# Mutating a nanobody against a bacterial bulb-type lectin domain

The target is a bacterial bulb-type lectin domain-containing protein.

Target sequence: MSLPFTLPPVVPSENDRLHPGQSLQPGQYIDSANGQYRFIYQQDGNLVLYRGSHPLWAAASNGPTGHCIMQEDGNLVIYVNNTPIWASGTNGHPMGTLVMQNDGNAVIYGAVWASNTVQA

Starting nanobody, numbered sequentially along its chain: QVQLQESGGGLVQAGGSLRLSCAGSGRTSGISFMAWFRQAPGKEREFVSSIDWEGGSTVYRDSVKGRFTIARDNAANAVYLQMNSLKPEDTAVYYCAAFDLRRPGQYWGQGTQVTVSS

All structures and binding effects here are computed predictions; none is measured.

## Q106Y

Is the Q106Y candidate predicted to bind worse than the starting design, the first incumbent?

Yes, worse. Gln106, in the binder's CDR3, hydrogen-bonds to the target backbone at Ala87 and Ser88. With tyrosine, the binder cannot be placed reliably. A rigid ring probably cannot reproduce the bonds of a flexible amide.

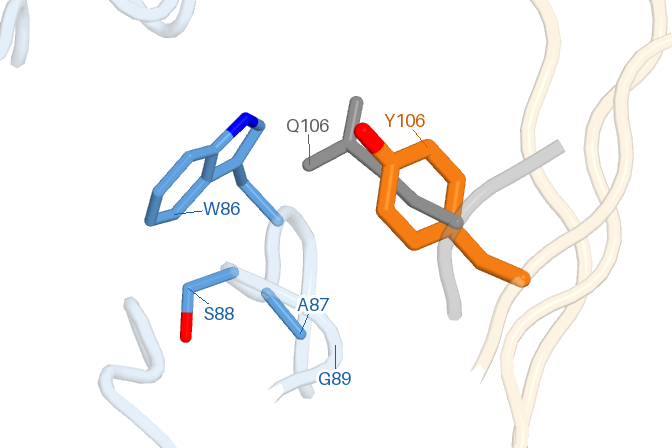
Q106Y beside target Trp86, Ala87, Ser88 and Gly89, with the old side chain gray, the new one orange and target residues blue. Here and below, any dashes link polar atoms that lie close in one sampled model; some don't hold up in repeat predictions, and the text doesn't count them.

## F33L

Could you say whether F33L is favourable for predicted binding?

It is unfavourable. Phe33, in CDR1, lies against the target strand at Pro84, Ile85, Trp86 and Ala87. The leucine candidate has no dependable binding position. Leucine is hydrophobic too, but may cover less of this strand than a flat ring does.

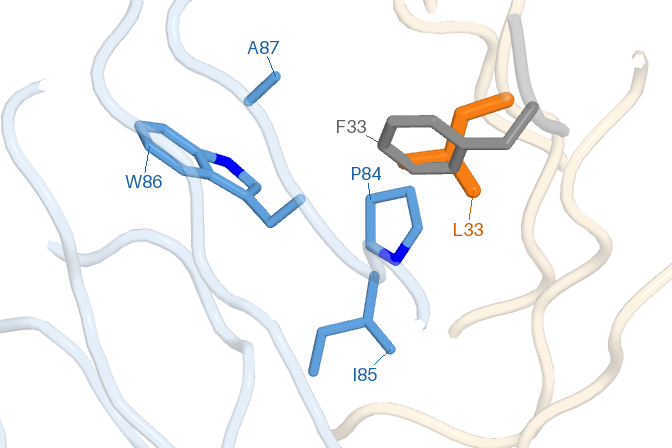
F33L with target Pro84, Ile85, Trp86 and Ala87.

## F33Y

Which direction does predicted affinity move with F33Y?

Sharply downward. Tyrosine retains the ring that meets target Pro84 through Ala87, yet the modelled complex becomes uncertain. Its added hydroxyl may lack room or a hydrogen-bonding partner.

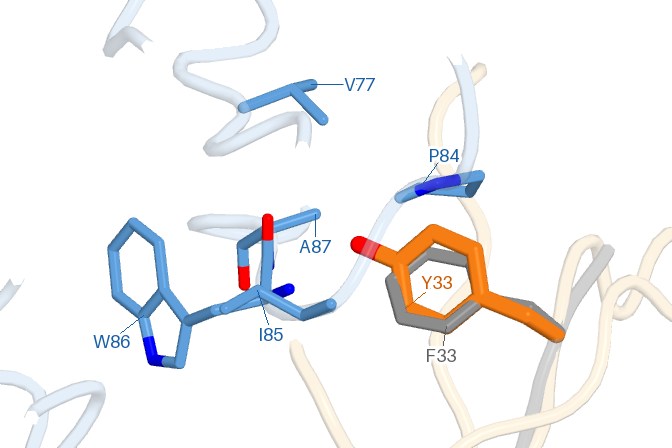
F33Y laid onto the earlier design's pose, with target Val77 and Pro84 through Ala87.

## F99L

Does F99L tend to improve or spoil modelled binding?

It tends to spoil it. The binder's Phe99, in CDR3, rests on target Trp86 and Ala87, and leucine leaves the docking in doubt. This nonpolar patch seems to need the broader aromatic surface.

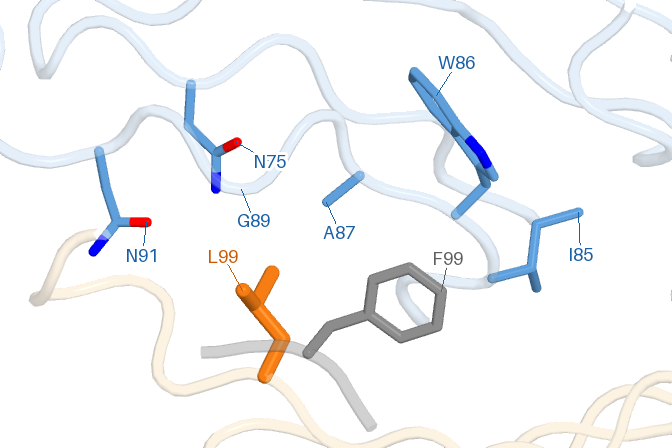
F99L with target Ile85, Trp86, Ala87 and nearby residues.

## V59S

Is V59S expected to weaken binding?

Yes, greatly. Val59, in CDR2, nestles among target Pro64, Val80, Thr83 and Ile85. Serine yields no trustworthy complex, plausibly because a small polar group fills this largely hydrophobic site poorly.

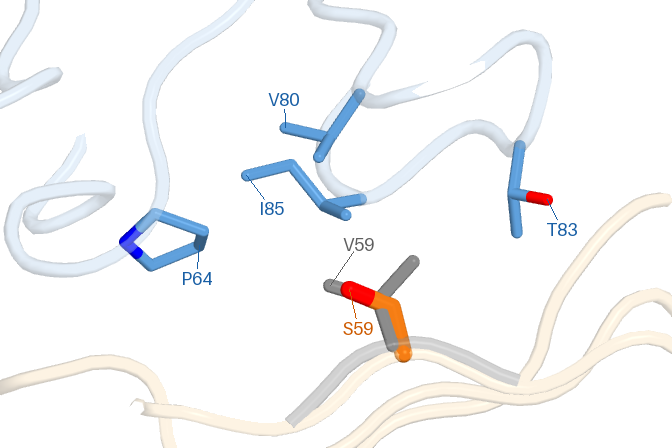
V59S laid onto the earlier design's pose, with target Pro64, Val80, Thr83 and Ile85.

## F33V

Would F33V count as a favourable mutation in the predictions?

No, it is strongly unfavourable, and no clear binding arrangement emerges. Valine is shorter than leucine and probably replaces even less of the binder's Phe33 contact with target Pro84 through Ala87.

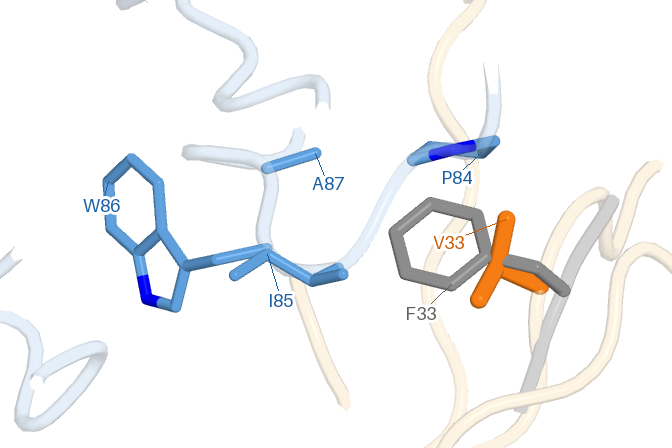
F33V laid onto the earlier design's pose, with target Pro84 through Ala87.

## L101N

Where does L101N take the computed affinity?

A long way down. Leu101, in CDR3, touches target Val77 and hydrogen-bonds through its backbone to target Asn91. With asparagine, the binder's placement is unresolved. A polar amide may be unwelcome near Val77, or may alter the loop's shape.

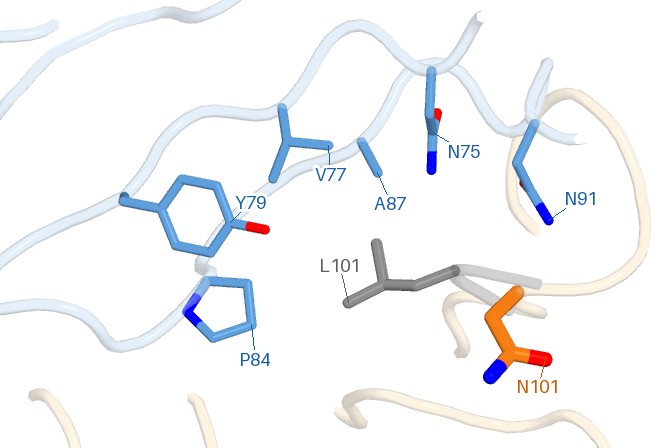
L101N laid onto the earlier design's pose, with target Val77, Asn91 and nearby residues.

## R103Y

Is R103Y predicted to improve or spoil binding?

It improves it greatly. Arg103, in CDR3, forms a backbone hydrogen bond to target Asn91, whereas Tyr103 makes no persistent contact with the target. The contacts therefore do not explain the gain. Tyrosine might favour a useful loop shape, or removing a positive charge might help. This candidate becomes the incumbent, and R103Y carries forward.

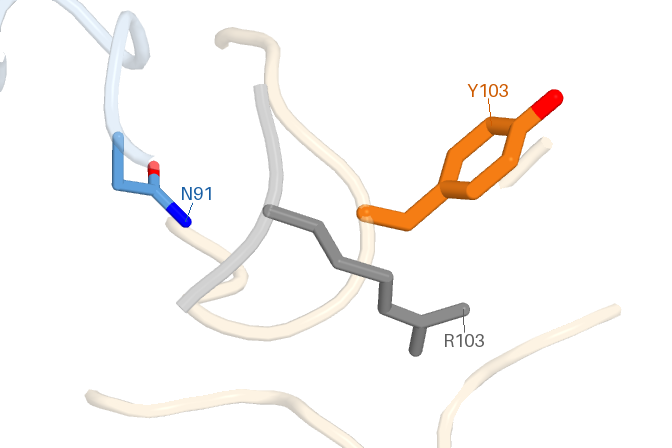
R103Y with target Asn91.

## F33W

Will the F33W candidate bind worse than the new incumbent, according to the predictions?

Yes, far worse. The binder's Phe33 still lies along target Pro84 through Ala87 in the incumbent, but tryptophan gives no credible complex. Its double ring may be too bulky. With smaller, larger and more polar replacements all losing, the site appears closely matched to phenylalanine.

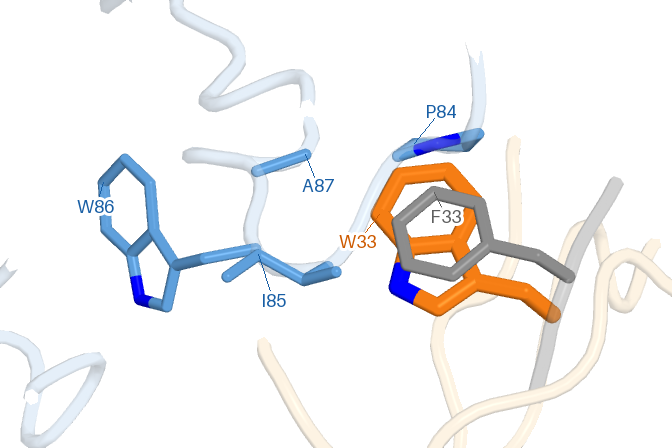
F33W with target Pro84, Ile85, Trp86 and Ala87.

## D100E

Could you say whether D100E favours modelled binding?

No, it is highly unfavourable. Asp100, in CDR3, only grazes target Asn91, and the glutamate candidate cannot be docked with any certainty. So faint a contact does not account for the loss. Since the charge is unchanged, aspartate's shorter reach may matter for holding the loop in shape.

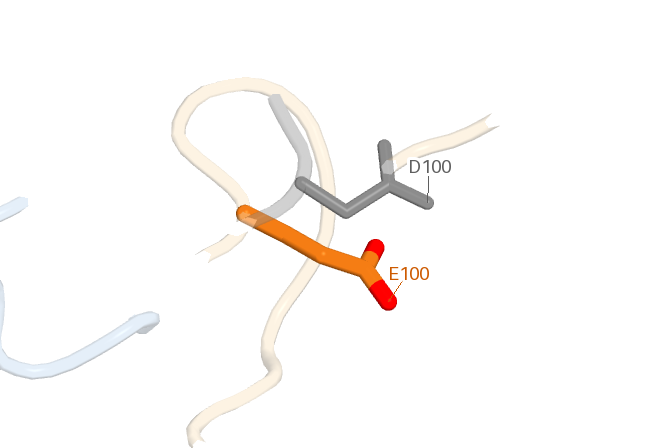
P­osition 100 of the binder with D100E, with no target residue close enough to be drawn.

## P104K

Which way does expected affinity go with P104K?

Steeply downward. Pro104, in CDR3, just brushes target Gly89 and Asn91, and lysine leaves the binding position unsettled. Proline restricts the backbone, so it may brace its binder neighbour Gly105 for bonding to target Gly89. Lysine removes that restraint and adds a charge.

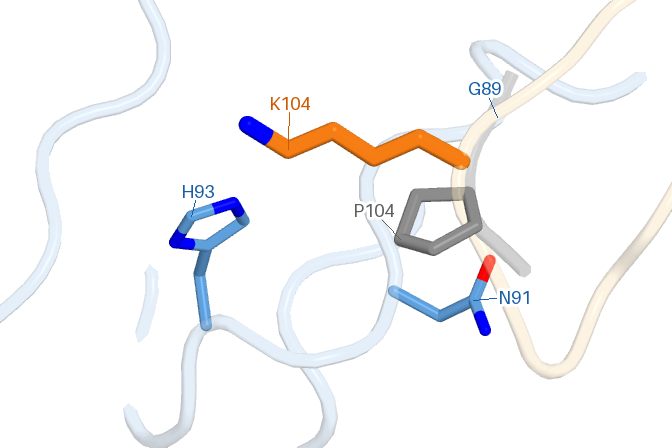
P104K with target Gly89, Asn91 and His93.

## L101A

Does L101A help or harm predicted binding?

It helps. In the incumbent, Leu101 keeps its backbone hydrogen bond to target Asn91 but no longer rests steadily on Val77. Ala101 preserves that bond, while elsewhere the binder's Ser57, in CDR2, gains a hydrogen bond to target Thr83.

Leucine's bulk seems dispensable here, and trimming it may let the binder settle better. Unlike the asparagine tried before R103Y, alanine adds no polar group. This candidate, R103Y+L101A, is now the incumbent.

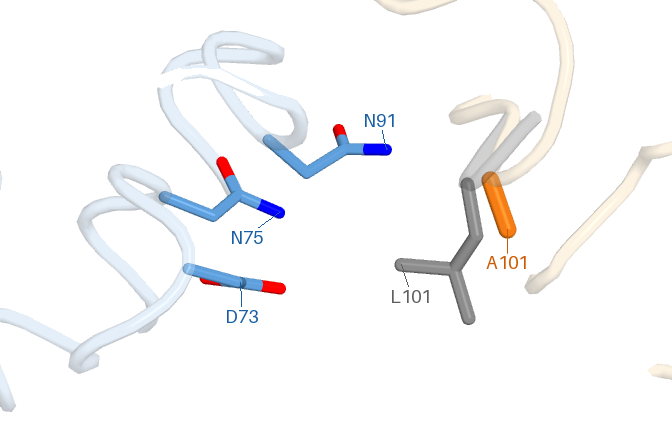
L101A with target Asp73, Asn75 and Asn91.

## S50N

Is the S50N candidate expected to bind worse?

Yes, much worse. Ser50, in CDR2, hydrogen-bonds to the backbone of target Pro84 and sits against Ile85. Asparagine can also form hydrogen bonds, but produces no convincing complex, perhaps because it is too large for the space.

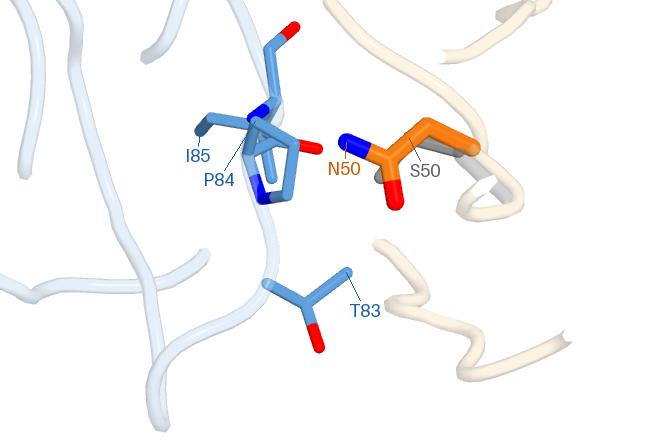
S50N laid onto the earlier design's pose, with target Thr83, Pro84 and Ile85.

## S50M

Do the predictions treat S50M as a favourable mutation?

No, as a very unfavourable one, with the binder's position left uncertain. Methionine gives up serine's bond to target Pro84, and although its chemistry could suit Ile85, its length probably crowds the strand.

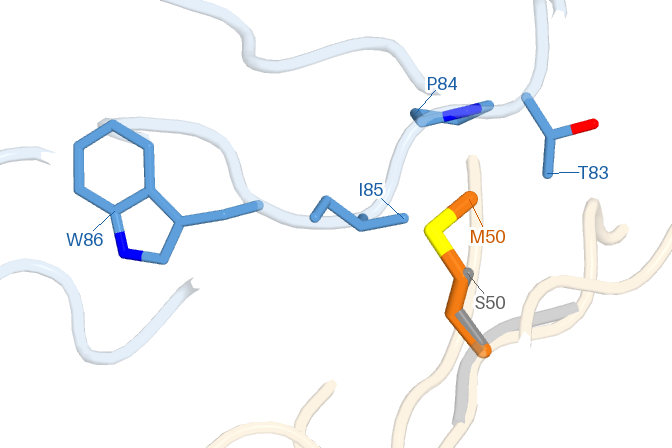
S50M laid onto the earlier design's pose, with target Thr83 through Trp86.

## S50A

In which direction does S50A shift computed affinity?

Neither; it stays about the same. The binder's Ala50 loses the hydrogen bond to target Pro84 but remains against Ile85. Alongside asparagine and methionine, this suggests that small size matters more than the hydroxyl. The incumbent keeps Ser50.

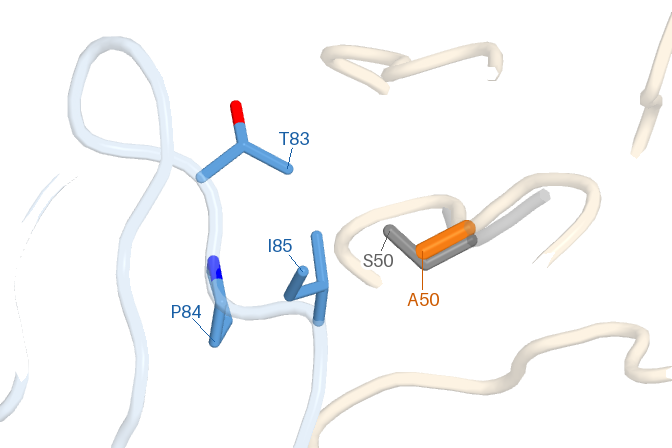
S50A with target Thr83, Pro84 and Ile85.

## D100T

Does D100T tend to improve or spoil predicted binding?

It spoils it badly. In the current incumbent, the binder's Asp100 makes a backbone hydrogen bond to target Asn91. Thr100 merely skims Gly89 and Asn91, and the bond between the backbones of binder Gly105 and target Gly89 disappears too. As with glutamate, replacing aspartate probably disturbs how CDR3 presents its backbone.

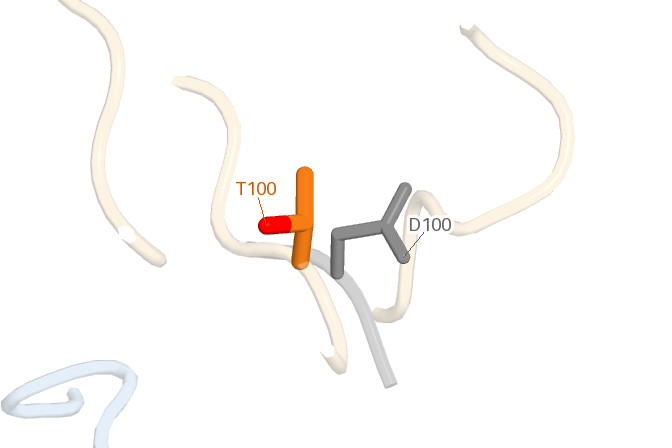
D100T, with no target residue close enough to be drawn.

## The resulting design

The best design is R103Y+L101A. It is predicted to bind far better than the starting nanobody, and its interface is modelled with confidence.

Its sequence is: QVQLQESGGGLVQAGGSLRLSCAGSGRTSGISFMAWFRQAPGKEREFVSSIDWEGGSTVYRDSVKGRFTIARDNAANAVYLQMNSLKPEDTAVYYCAAFDARYPGQYWGQGTQVTVSS

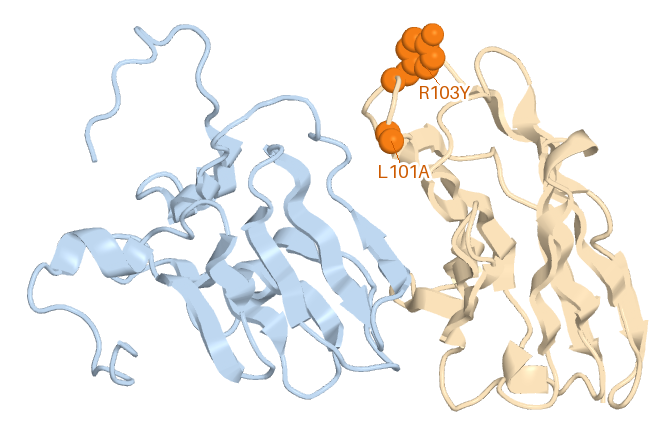
The whole final complex, with the target pale blue, the binder pale orange and the side chains changed from the start as orange spheres.

## What does this target want from a binder?

The predictions favour close nonpolar packing along the target strand from Thr83 to Ala87 and at nearby Pro64 and Val80. On the binder, that means phenylalanine at 33 and 99, a hydrophobic residue such as valine at 59, and a small serine or alanine at 50. Framework Phe37, Arg45, Phe47 and Arg61 meet the target loop from Ala60 to Pro64, and Ser57 bonds to Thr83, though none of these is tested by mutation.

At the target's Gly89 and Asn91, the predictions favour backbone hydrogen bonds from CDR3, made by binder Asp100, Ala101 and Gly105. Aspartate at 100 and proline at 104 probably support that loop shape, while the amide of Gln106 reaches the target's Ala87 backbone. Alanine is preferred at 101, and tyrosine at 103 despite having no lasting target contact.

The changes to avoid, on these predictions, are smaller, larger or more polar replacements for Phe33, leucine at 99, bulk at 50, polar serine at 59 or asparagine at 101, glutamate or threonine at 100, lysine at 104 and tyrosine at 106.